Target, the bacterial cell shape determination protein CcmA: MFQSKKTNNSISSILGPEIKIEGNINAKGDLLIYGEVTGDVNSEGTINSSKGSLVQGNLTAENASIHGKITGDLSIKNKVILGKNSHLEGNLEAAIITIEEGAKFDGMCHMIREEKQDKKIQSIHDANFSTKNETA

Starting minibinder, 87 residues: NNSGRRNLTLPIKKKIEGGKAKLFVTEIDEDGNKKERVKETPAKKKYTKKDIDEVAEEIMKQLEKDFTKDQRELVRGLVMVQLSKPN

The site runs from about Ile96 to Gln117 of the target and is mostly strands. The binder's first strand pairs with it through a backbone hydrogen bond from Leu8 to target Met111. Its second helix lays Leu74, Leu78, Met80 and Val81 over a hydrophobic patch that includes target Ile97, Ile99, Phe105 and Cys109.

All structures and outcomes here come from comparing computed interfaces, not from measurements.

## Candidate 1: Leu63→Asp

Honestly, the Leu63→Asp mutant looks like a wash in the prediction. Neither side chain makes steady target contact from this spot in the binder's first helix. The pose shifts, bringing binder Arg6 against target Arg113 and breaking binder Thr9's hydrogen bond to His110. The starting sequence remains the working design.

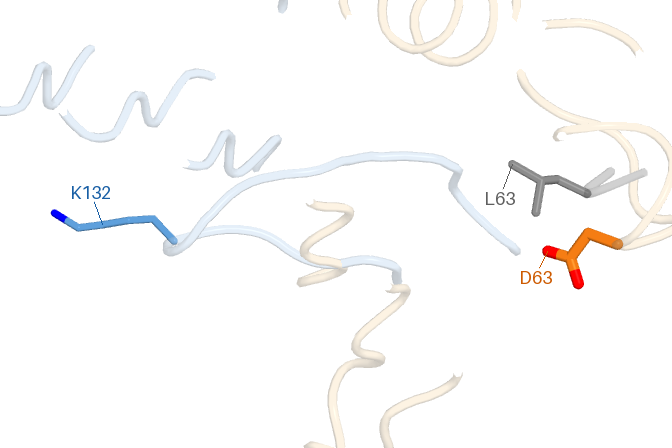
Leu63→Asp with target Lys132, showing the old side chain in gray, the new one in orange and the target in blue. In every panel, a dashed line is a polar contact in that particular model; the text follows the consensus of the predictions, so the two can differ.

## Candidate 2: Glu40→Pro + Leu74→Ile

Once Glu40→Pro + Leu74→Ile is made, the predicted interaction is undermined. Binder Leu74 normally sits against target Ile97, Cys109 and Met111, while Glu40 has no steady contact. The mutant cannot be placed reliably. Proline may disrupt the binder's third strand, or β-branched isoleucine may suit the helix poorly.

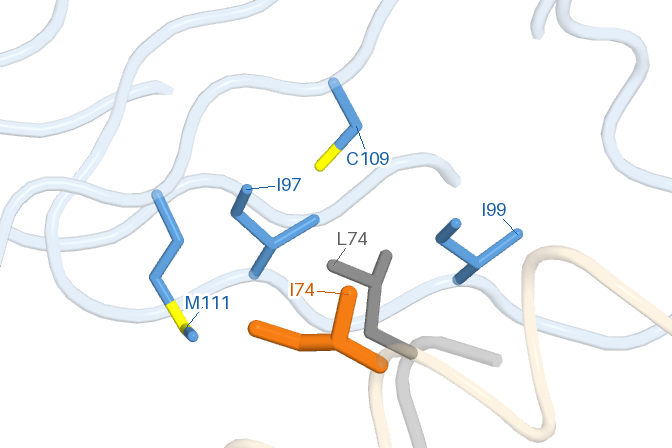
Leu74→Ile with target Ile97, Ile99, Cys109 and Met111.

## Candidate 3: Gly77→Ala + Met80→Ala

Predicted binding after Gly77→Ala + Met80→Ala is worse than the working design's, with no dependable pose. Binder Gly77 only grazes target Ile99, and Met80 rests on Ile99 and Glu101. Adding a methyl at 77 could crowd the target, while shortening 80 removes packing surface. Either might be responsible.

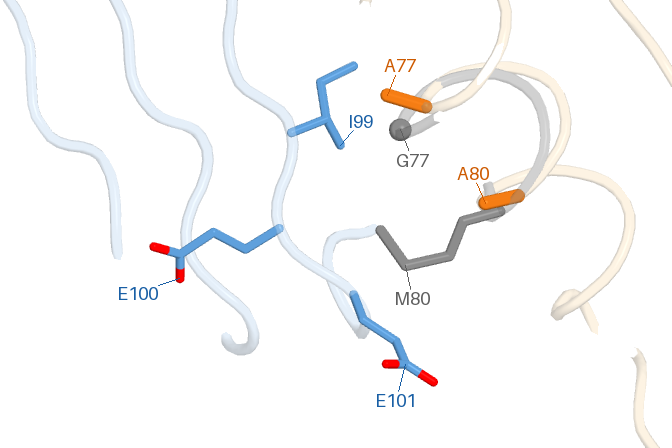
Gly77→Ala + Met80→Ala with target Ile99, Glu100 and Glu101.

## Candidate 4: Asp70→Trp + Leu74→Trp

If Asp70→Trp + Leu74→Trp is engineered in, the target is expected to find a looser partner. Binder Asp70 just brushes target Ile96 and Met111, and Leu74 lies one turn along, on the hydrophobic patch. The mutant's placement is uncertain, but two indole rings may be more than this space holds.

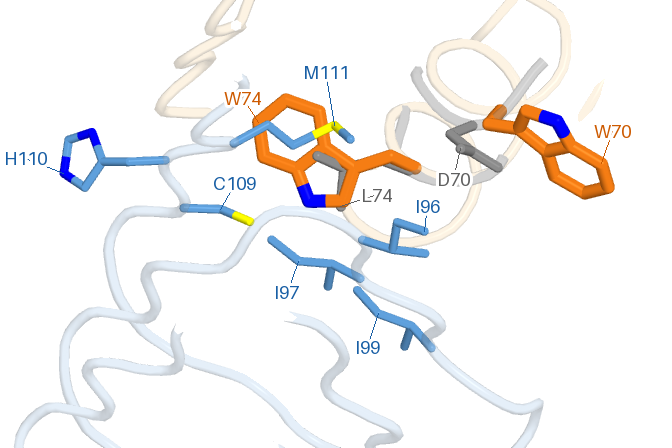
Asp70→Trp + Leu74→Trp laid onto the earlier pose, with target Ile96, Ile97, Cys109 and Met111.

## Candidate 5: Arg5→Lys + Leu74→Ala

Scoring Arg5→Lys + Leu74→Ala suggests essentially unchanged binding. Binder position 5 has no steady contact either way. Ala74 keeps target Ile97 and Met111 but loses Cys109, and in the shifted pose binder Leu8 settles against Met111, perhaps compensating. A small nonpolar residue seems tolerable at 74, though the pair is not kept.

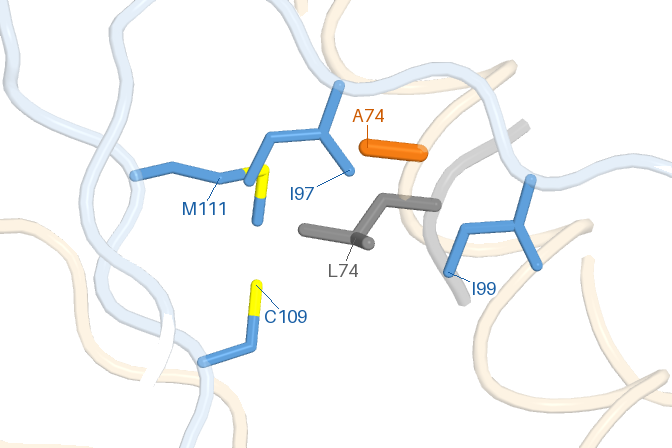
Leu74→Ala with target Ile97, Ile99, Cys109 and Met111.

## Candidate 6: Asp70→Leu

Honestly, Asp70→Leu looks like a draw in the model. Leucine makes proper contact with target Met111, which aspartate only skims, but the pose moves and binder Gln71 loses its own contact there. One contact apparently replaces another, and Asp70 stays.

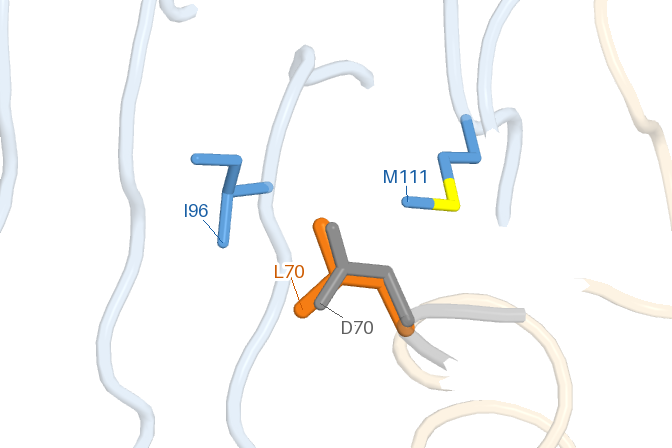
Asp70→Leu with target Ile96 and Met111, the old binder laid onto the new pose.

## Candidate 7: Lys35→Met + Gln71→Glu

Once Lys35→Met + Gln71→Glu is made, the predicted interaction is preserved. Binder position 35 stays off the interface, and Glu71 leans on target Met111 as glutamine does, despite a shifted pose. Their similar shapes may matter more here than charge. Neither mutation is retained.

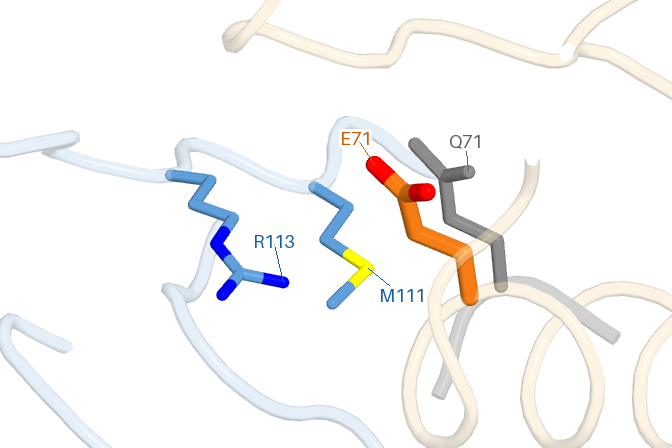
Gln71→Glu with target Met111 and Arg113.

## Candidate 8: Glu30→Asp + Leu78→Pro

Computed binding after Glu30→Asp + Leu78→Pro falls below the working design's, and no trustworthy pose emerges. Binder Glu30 is a loop residue without steady contact, whereas Leu78 covers target Ile99, Phe105 and Cys109. Proline is the likelier culprit, since it removes that side chain and tends to break helices.

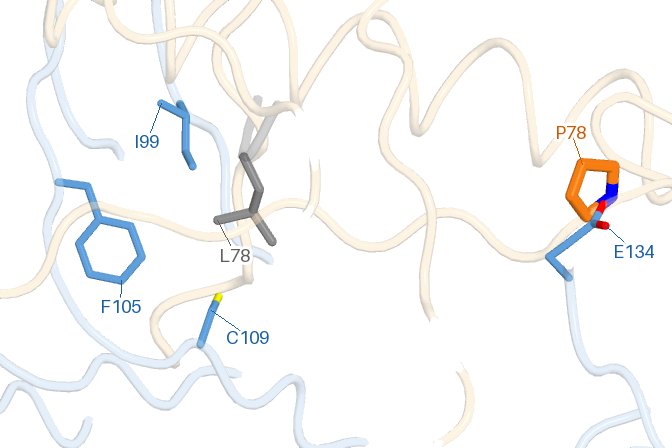
Leu78→Pro laid onto the earlier pose, with target Ile99, Phe105 and Cys109.

## Candidate 9: Gln62→Ser + Glu64→Gly

With Gln62→Ser + Glu64→Gly engineered in, the target should see much the same partner, by prediction. These binder positions, in the first helix and following loop, have no steady target contact before or after. The pose shifts, but the working design stands.

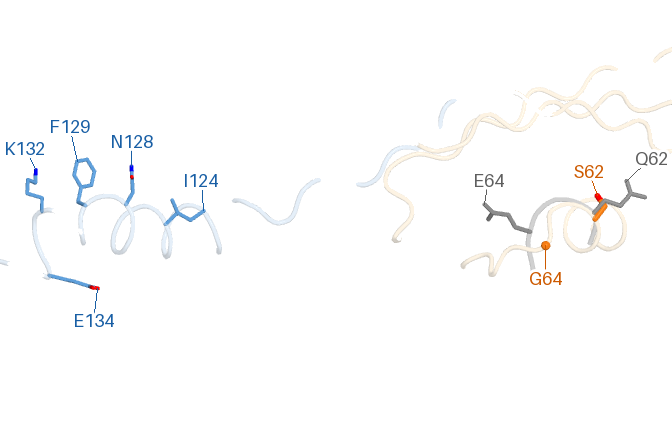
Gln62→Ser + Glu64→Gly with target Ile124, Asn128, Phe129 and Lys132.

## Candidate 10: Thr9→Ser + Glu36→Lys

Scoring Thr9→Ser + Glu36→Lys suggests binding stays about level. In a shifted pose, binder Ser9 keeps the hydroxyl's hydrogen bond to target His110 but loses threonine's packing against it. The charge reversal at 36 is off the interface. The pair is set aside.

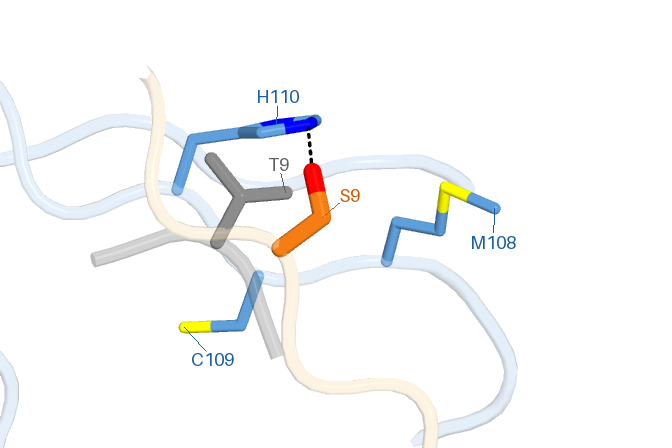
Thr9→Ser with target Met108, Cys109 and His110.

## Candidate 11: Thr9→Ser + Glu27→Met

Honestly, the Thr9→Ser + Glu27→Met mutant looks like a big predicted improvement, and it becomes the working design. The pose shifts, and binder Ser9 now only grazes target Met108, Cys109 and His110, without the hydrogen bond. Position 27, in the binder's second strand, makes no steady contact before or after.

These contacts don't explain the gain. The same serine accompanies no improvement in candidate 10, so Met27 or the combination may act indirectly.

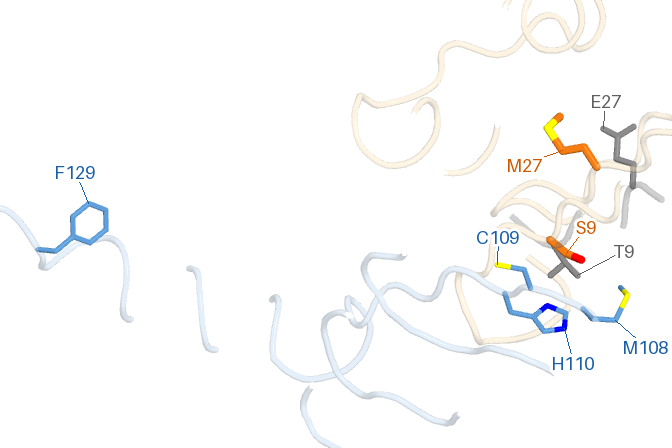
Thr9→Ser + Glu27→Met with target Met108, Cys109, His110 and Phe129.

## Candidate 12: Arg6→Tyr + Val81→Phe

Once Arg6→Tyr + Val81→Phe is made, the modelled interaction is badly undermined, leaving no reliable pose. In the working design, binder Arg6 pairs its backbone with target Arg113 and forms a salt bridge with Glu115, while Val81 touches Phe105. Tyrosine cannot supply that charge, and phenylalanine may be too bulky at 81.

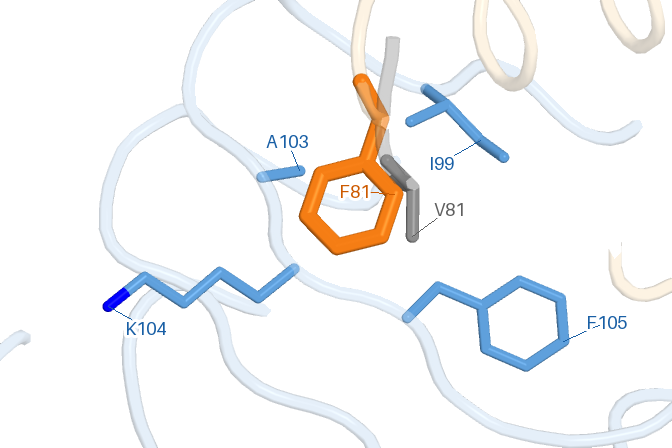
Val81→Phe with target Ile99, Ala103, Lys104 and Phe105.

## Candidate 13: Leu10→Ile + Gly77→Trp

Predicted binding after Leu10→Ile + Gly77→Trp is far worse than the working design's. Binder Leu10 lightly touches target Cys109, as Gly77 does Ile99. The mutant has no convincing placement, but the first swap is conservative, so I suspect tryptophan keeps the helix from lying close.

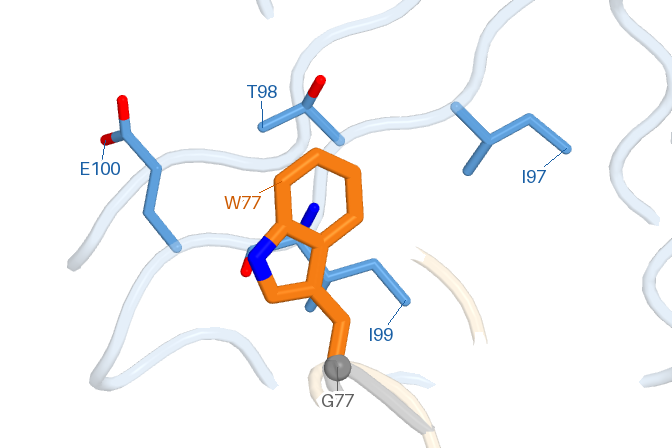
Gly77→Trp laid onto the earlier pose, with target Ile97, Thr98, Ile99 and Glu100.

## Candidate 14: Gln71→Glu + Leu74→Gln

If Gln71→Glu + Leu74→Gln is engineered in, the target is predicted to find a much looser partner, with an uncertain pose. Both original binder residues touch target Met111, and Leu74 also reaches Ile97 and Cys109. Since Glu71 is tolerated in candidate 7, suspicion falls on putting a polar amide against that greasy surface.

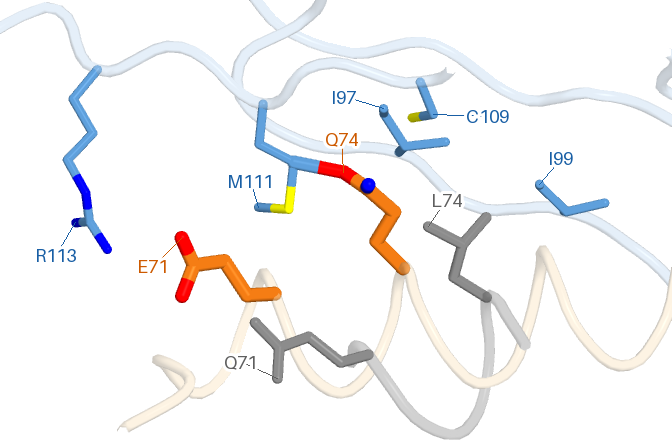
Gln71→Glu + Leu74→Gln with target Ile97, Cys109, Met111 and Arg113.

## Candidate 15: Asn7→His + Gly77→Glu

Scoring Asn7→His + Gly77→Glu suggests much poorer binding. Binder His7 adds target His110 to asparagine's contact with Ile112. Glu77 presses against Thr98 and Ile99 and hydrogen-bonds to the Ile99 backbone, but the pose shifts and binder Leu78 and Met80 both lose Ile99. The new contacts plausibly cost more valuable hydrophobic ones.

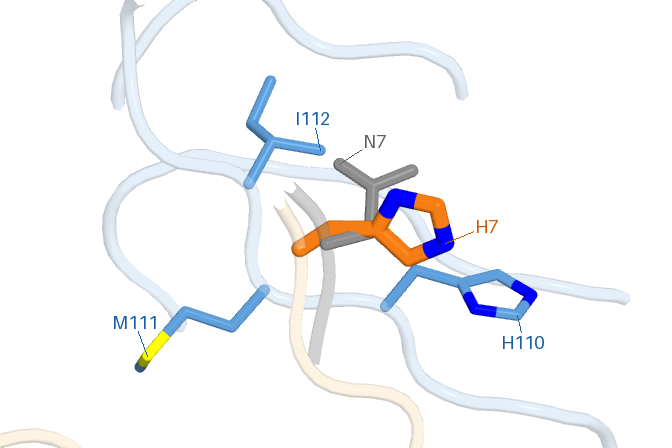
Asn7→His with target His110, Met111 and Ile112, the old binder laid onto the new pose.

## Candidate 16: Arg6→Glu + Ser9→Thr

Honestly, the Arg6→Glu + Ser9→Thr mutant looks like a predicted step backward. Binder Thr9 regains its hydrogen bond and packing with target His110, but Glu6 loses both the backbone bond to Arg113 and the contacts with Glu115. Charge repulsion from Glu115 is a reasonable guess, though the reversion at 9 could contribute.

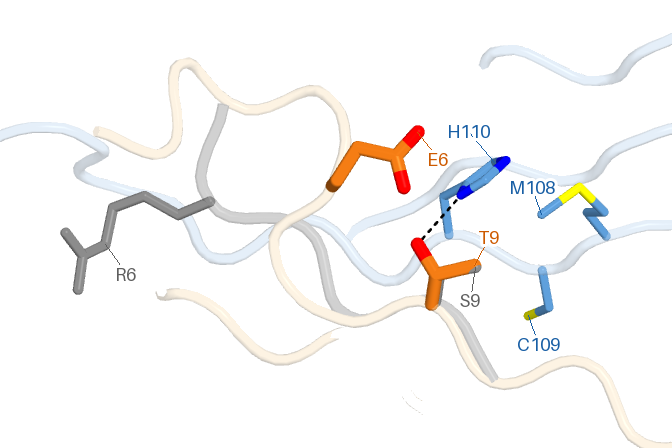
Arg6→Glu + Ser9→Thr with target Met108, Cys109 and His110, the old binder laid onto the new pose.

## Candidate 17: Asn7→Tyr + Pro11→Met

Once Asn7→Tyr + Pro11→Met is made, the predicted interaction is greatly strengthened, and both join the working design. Binder Tyr7 spans target His110 and Ile112, where asparagine reaches only Ile112. Met11 adds Gly107 to proline's contact with Met108 and restores a backbone NH, which may suit the strand. Either or both could drive the gain.

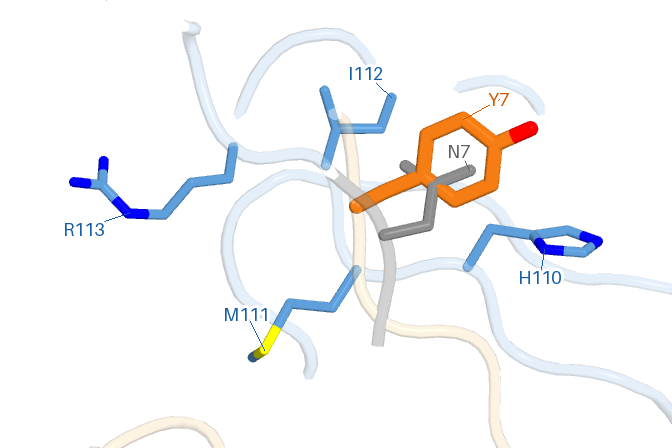
Asn7→Tyr with target His110, Met111, Ile112 and Arg113.

## Candidate 18: Tyr7→Thr

Computed binding after Tyr7→Thr is better than the working design's, so it is kept. Binder Thr7 still touches target His110 and Ile112, so the ring seems unnecessary. Binder Gly4 gains a backbone hydrogen bond to Glu115, and Arg6 gains packing there, though it also nears the like-charged Arg113. Threonine's preference for strands may help the pairing extend.

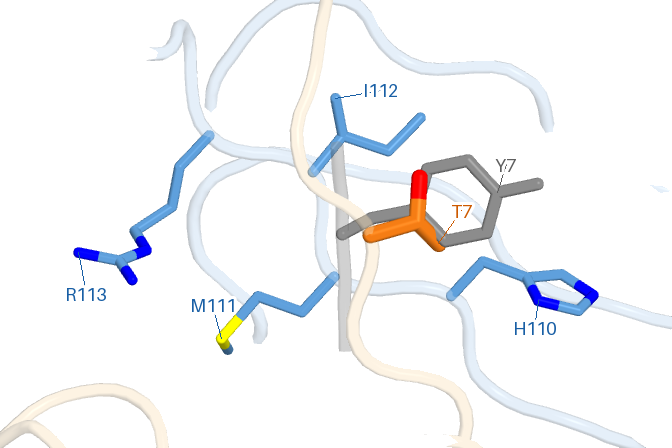
Tyr7→Thr with target His110, Met111, Ile112 and Arg113.

## What the target wants

The best design overall is candidate 18: NNSGRRTLSLMIKKKIEGGKAKLFVTMIDEDGNKKERVKETPAKKKYTKKDIDEVAEEIMKQLEKDFTKDQRELVRGLVMVQLSKPN

It carries Asn7→Thr + Thr9→Ser + Pro11→Met + Glu27→Met. Its interface is confidently modelled, and its predicted binding is far better than the starting design's.

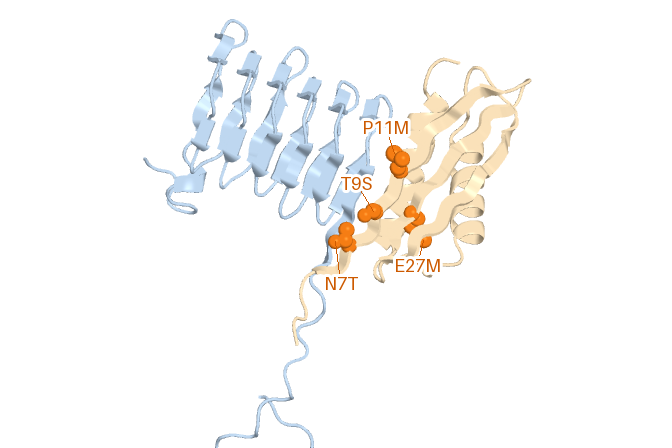
The final complex, with the target pale blue, the binder pale orange and side chains that differ from the start as orange spheres.

The predictions favor an extended strand pairing, with the backbones of binder Gly4, Arg6, Leu8 and Leu10 bonded to target Glu115, Arg113, Met111 and Cys109, respectively. Along it, they favor arginine at 6 for the Glu115 salt bridge and threonine at 7 against His110 and Ile112. Ser9 hydrogen-bonds to His110 in the final model, Met11 covers Gly107 and Met108, and binder Glu30 forms a salt bridge with Arg113. Met27 comes along with a large gain, but its role is unexplained.

On the helix, the predictions favor moderately sized nonpolar side chains at 74, 78, 80 and 81, covering target Ile97, Ile99, Phe105, Cys109 and Met111, with glycine at 77. Positions 70 and 71 look more forgiving. The things to avoid, all inferred from paired mutations, are any side chain at 77, bulky or polar residues at 74, proline at 78, an aromatic at 81 and loss of the positive charge at 6.